Nanobody mutations at a helical surface of CowN

An arginine in a loop, just beyond a pair of helical tyrosines, was the most distinctive residue of this site. The target was the N(2)-fixation sustaining protein CowN from Denitrovibrio acetiphilus, and the binder was a 122-residue nanobody.

Target sequence: MCNCKKNIKVDESYVSFKDIDCFENACLVIDNLLRILKEPKNTNAYWEKFIEKIPEAYYTRDSKKDPSEALLYLVCSCTSNIMELFEEIDDEEAIDAMSKCEQECC

Starting nanobody: QVQLQESGGGLVQPGGSLRLSCAASGFSVIDKQSYWVRQAPGEGREWVSVINPFTGYKYYADSVKGRFTIARDNVKNTLYLLMDSLKSDDTAVYYCAAEEYESGTSSLNLHWGQGTQVTVSS

All structures were modelled and all effects on binding were predicted from them, with nothing measured. Numbering runs sequentially along each chain rather than by an antibody scheme. Each mutant was compared with the parent sequence, meaning the best design up to that point. The starting nanobody could not be placed reliably on CowN.

1. F54Y+S103G, in CDR2 and CDR3, slightly favored predicted binding and became the parent sequence. A defined pose emerged, with binder Y54 against target L34 and R35 and binder G103 grazing target N32. Tyrosine plausibly suited this helical patch, offering a ring to the leucine and a polar tip near the arginine, while glycine may have eased a turn in CDR3. Neither mutation could be credited alone.

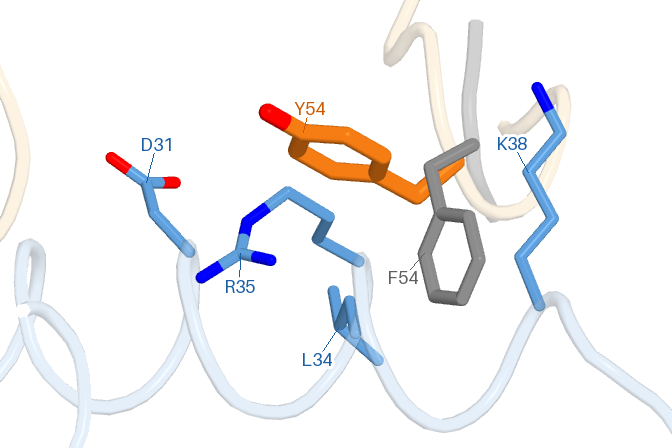
F54Y near target D31, L34, R35 and K38, with the old binder laid onto the new pose, the old side chain gray, the new one orange and target residues blue. In every panel, a dashed line is a polar contact in that particular model; a bond that most other predictions lack is treated as absent in the text.

2. With Q33H+L108N, predicted recognition of CowN deteriorated, and the pair was dropped. In the parent sequence, Q33 of CDR1 hydrogen-bonded to the backbone of target Y59, while L108 of CDR3 lay against target R61 and made a backbone hydrogen bond to target E24. The mutant had no dependable pose, so the cost could not be traced to either position.

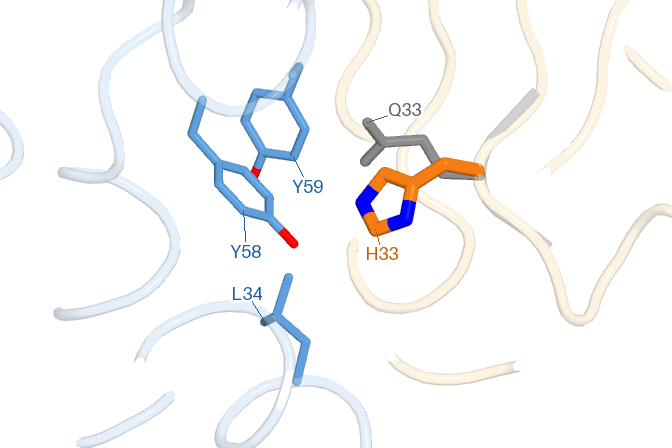
Q33H beside target L34, Y58 and Y59, with the binders superposed.

3. L108G came out likely on par with the parent sequence in predicted binding and was not kept. Glycine gave up the leucine's contact with target R61 and only brushed E24. The nanobody shifted: its Y35 and W47 settled against target T60, and Y35 hydrogen-bonded to target R61. Meanwhile binder Y57 left target Y59, and binder Y59 left target E56 and T60. The gains apparently offset the losses.

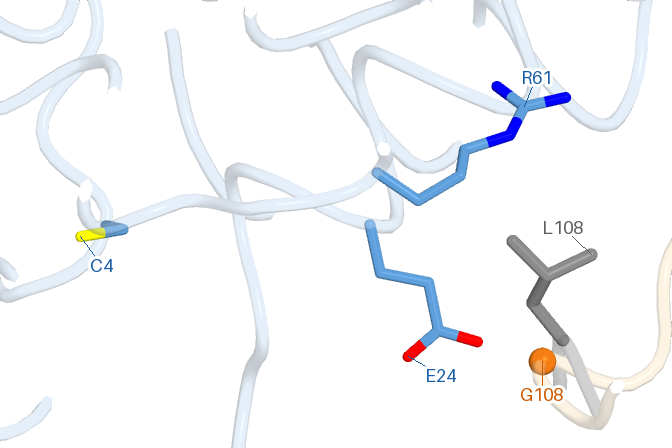
L108G with target C4, E24 and R61.

4. What T55W did to predicted binding was reduce it, and the threonine stayed. This CDR2 residue had rested on target L34, whereas with tryptophan the nanobody had no clear placement. A leucine surface can welcome a larger hydrophobic partner, but an indole next to binder Y54 was probably too bulky.

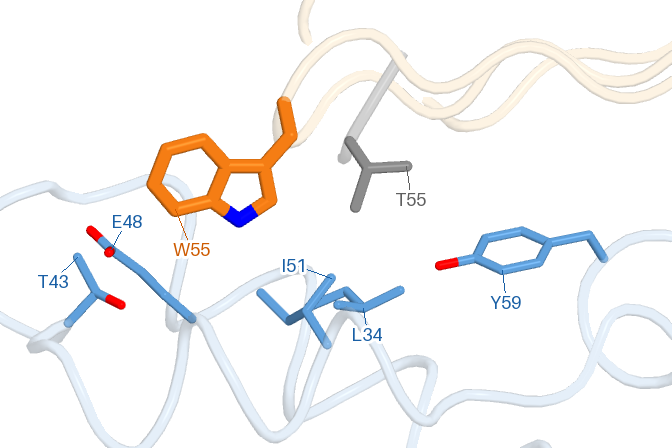
T55W among target L34, T43, E48, I51 and Y59.

5. E99I+L108N rendered the nanobody a weaker predicted binder and was discarded. E99 in CDR3 had formed a salt bridge with target R61, despite lying close to the like charge of target D31. Isoleucine would remove both the repulsion and the attraction, and no reliable pose remained. Losing the bridge was a plausible cause, though L108N also altered a residue touching that arginine.

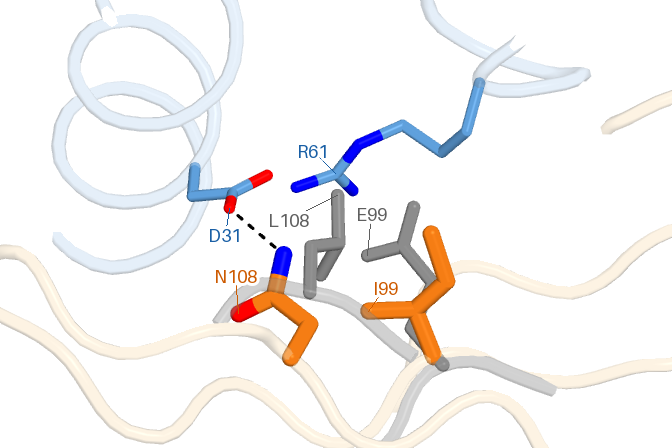
E99I+L108N near target D31 and R61, with the binders superposed.

6. Q33H+E99I+Y101L+N109V disfavored predicted binding, leaving the parent sequence unchanged. Binder Y101 had lain across target L28 and D31, binder Q33 had reached the target Y59 backbone, and binder N109 had no lasting contact. The new pose was too uncertain to interpret. E99I again removed the charge that paired with target R61, making it a suspect without isolating it.

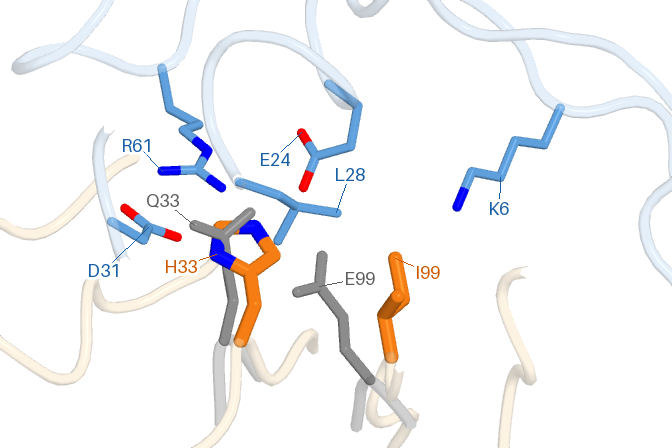
Q33H and E99I with target K6, E24, L28, D31 and R61, with the binders superposed.

7. When S106G+L108N was made in CDR3, computed recognition worsened, and neither mutation was retained. Binder S106 had only skimmed target E24 and L28, while L108 had engaged target E24 and R61. Like the earlier mutants carrying L108N, this one could not be placed with confidence. Since glycine was tolerated at 108, introducing a polar amide may have mattered more than losing leucine, although L108N was never tested alone.

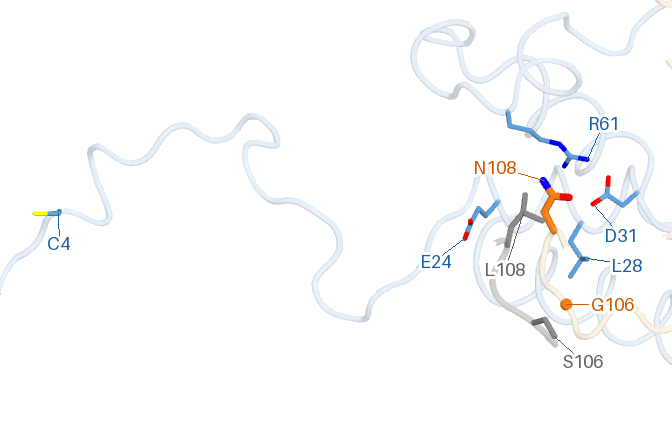
S106G+L108N near target C4, E24, L28, D31 and R61.

8. L110N was predicted to bind more loosely than the parent sequence and was set aside. Binder L110, late in CDR3, had no persistent contact with CowN, yet the mutant lost its defined pose. The contacts did not explain this; an effect on the loop's own conformation was possible.

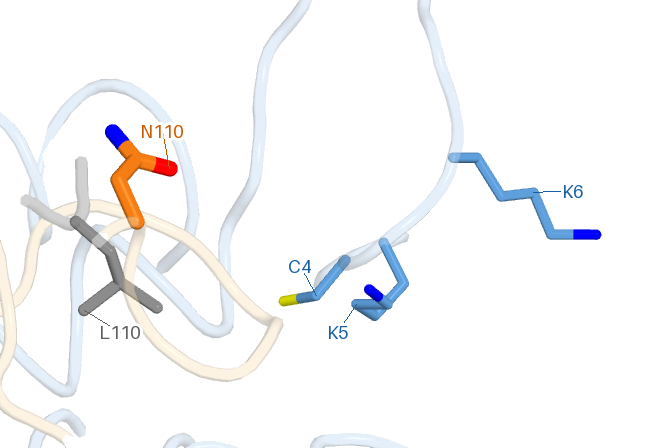
L110N with target C4, K5 and K6.

9. The effect of N52S+Y54F+G104S+L110P was to reduce modelled binding, so it went no further. In CDR2, N52 had leaned on target Y59, and Y54 on target L34 and R35. In CDR3, G104 had lightly touched target N32 and E93, and L110 had no steady partner. No trustworthy pose survived. Shortening residue 52 or removing the Y54 hydroxyl could have loosened CDR2, but the CDR3 mutations could equally have constrained their loop.

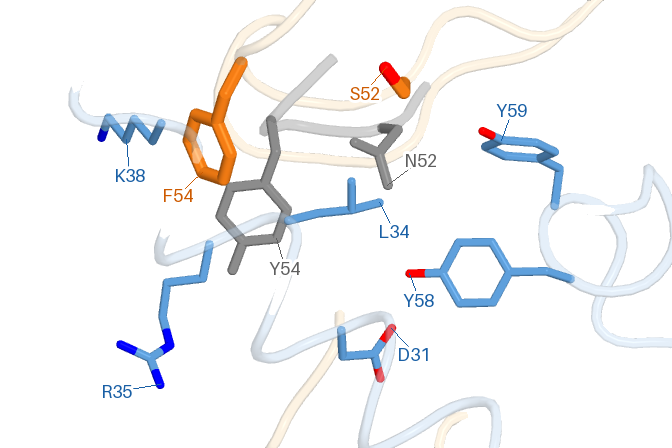
N52S and Y54F among target D31, L34, R35, K38, Y58 and Y59.

10. G103F made the nanobody less potent in predicted binding, and the glycine was kept. Binder G103 had made only glancing contact with target N32, and phenylalanine left the complex poorly defined. This part of CDR3 probably needed either a small residue or the backbone freedom of glycine.

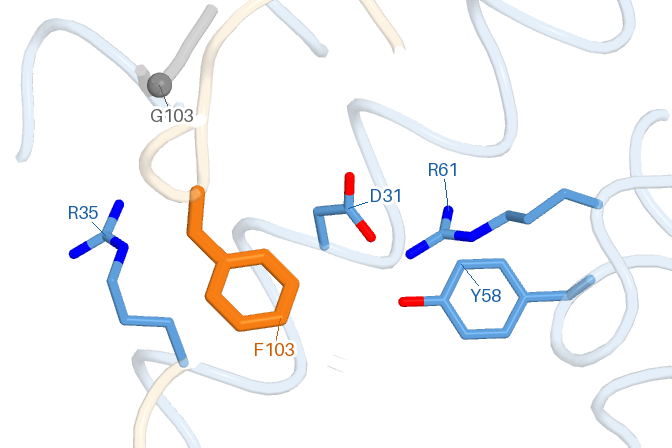
G103F near target D31, R35, Y58 and R61, with the binders superposed.

11. Q33H+G56D+Y101L+N109V favored predicted binding and became the parent sequence. Binder residue 33 exchanged its bond to the target Y59 backbone for hydrogen bonds to target D31 and R61, and also lay against R61. An imidazole can donate and accept hydrogen bonds, which suits a position between an acid and a base. Binder L101 kept the contact with target L28 but not D31, V109 grazed target K9, and D56 found no steady partner. As the pose moved, binder V50 met target T60 and binder S106 met target K100, while binder Y59 lost its hydrogen bond to target K65 and binder L108 left R61. Mutant 6 had differed only in carrying E99I instead of G56D, so keeping E99, adding D56, or both accounted for the contrast.

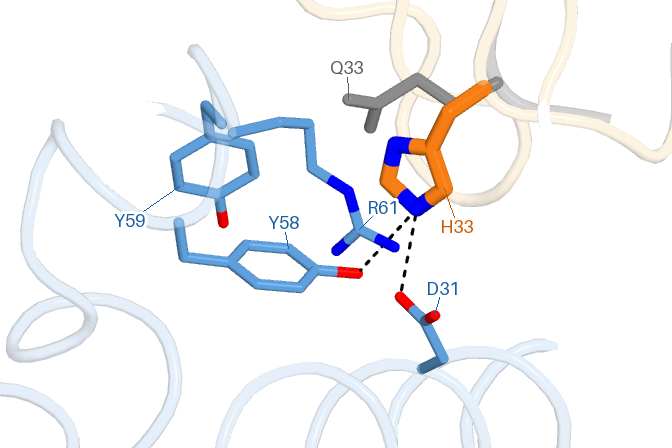
Q33H with target D31, Y58, Y59 and R61.

12. With I30S+P53A+E99I+E102G, predicted recognition deteriorated sharply, and the mutant was rejected. Binder I30 had no stable contact, and P53 and E102 had scarcely reached target K38 and K9, respectively. The salt bridge from binder E99 to target R61 was thus the clearest interaction removed. However, the mutant had no credible pose, and losing a proline while adding a glycine might also have slackened the loops.

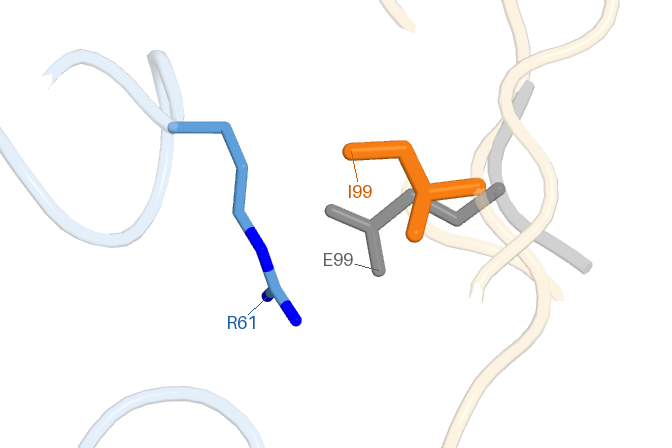
E99I beside target R61, with the binders superposed.

13. S106G+L110P was about level with the parent sequence in predicted binding and was not adopted. Binder S106 had rested on target K100, whereas glycine only skimmed target E24, L28 and K100; P110, like the leucine, made no lasting contact. In the shifted pose, binder W47 hydrogen-bonded to the target T60 backbone, and the binder T105 backbone to target K100. Binder H33 lost its bond to target D31 and binder Y35 came off R61, but binder E99 also escaped the nearby charge of D31. These changes seemed to cancel.

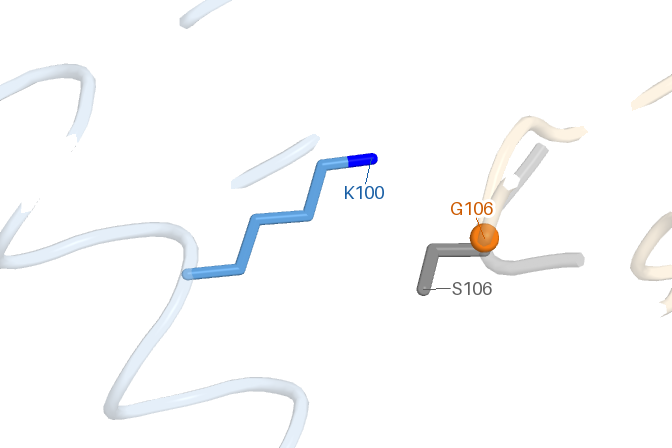
S106G beside target K100.

14. The reversion H33Q did essentially nothing to predicted binding, and histidine stayed. Glutamine returned to the target Y59 backbone, giving up D31 and R61. The nanobody moved so that its W47 met target V15, its P53 backbone hydrogen-bonded to target K38, and its Y57 to target E56. Binder V50, S106 and L108 lost their packing against target T60, K100 and E24, respectively. Histidine was therefore unlikely to explain the gain in mutant 11 by itself, however attractive its contacts looked.

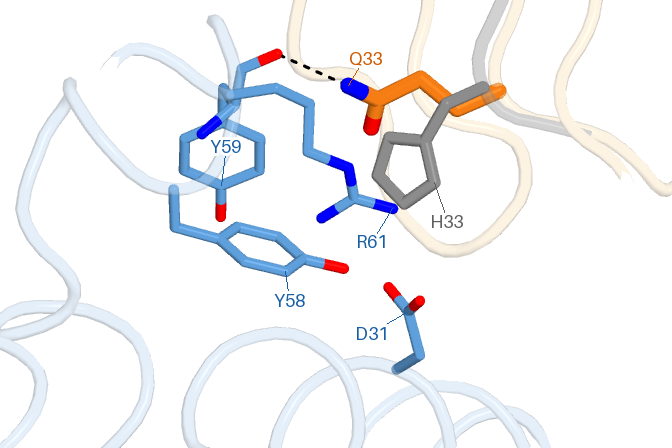
H33Q with target D31, Y58, Y59 and R61.

15. S107Q made the nanobody a stronger predicted binder and was carried forward. The CDR3 serine had hydrogen-bonded to target K18, whereas glutamine merely brushed target E24, and the pose shifted. Trading a hydrogen bond for so slight a contact did not explain the gain, though the loop may have seated better overall.

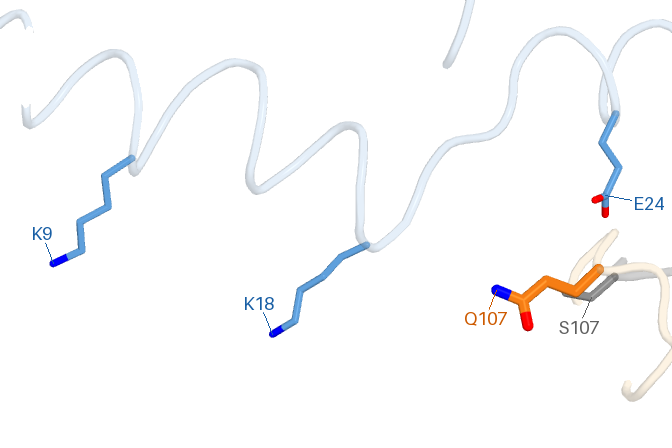
S107Q near target K9, K18 and E24.

Mutant 15 was the best design overall, carrying Q33H+F54Y+G56D+Y101L+S103G+S107Q+N109V. Its predicted binding was far better than that of the starting nanobody, although its interface was modelled with only moderate confidence.

Final nanobody: QVQLQESGGGLVQPGGSLRLSCAASGFSVIDKHSYWVRQAPGEGREWVSVINPYTDYKYYADSVKGRFTIARDNVKNTLYLLMDSLKSDDTAVYYCAAEELEGGTSQLVLHWGQGTQVTVSS

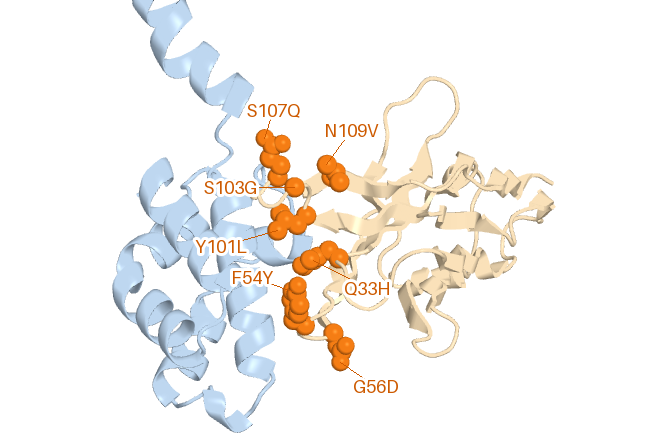
The whole final complex, with the target pale blue, the binder pale orange and side chains that differ from the start as orange spheres.

The predictions favored a binder that surrounded target R61, with an acid at binder position 99 for the salt bridge, an aromatic ring at 35, and a hydrogen-bonding residue at 33, where histidine and glutamine served about equally through different contacts. CDR2 supplied polar and aromatic side chains: N52 hydrogen-bonded to target Y58, Y54 covered target D31, L34 and R35, Y57 lay on target Y59, and binder Y59 met target T60 and K65. In CDR3, leucines at 101 and 108 covered target L28, the backbone at 108 bonded to target E24, and S106 rested on target K100. Glycine at 103 and glutamine at 107 were preferred despite making little contact.

The predictions disfavored large aromatics at binder positions 55 and 103, and asparagine at 110. Every mutant with isoleucine at 99 or asparagine at 108 also fared worse, so both looked best avoided, though each was seen only alongside other mutations.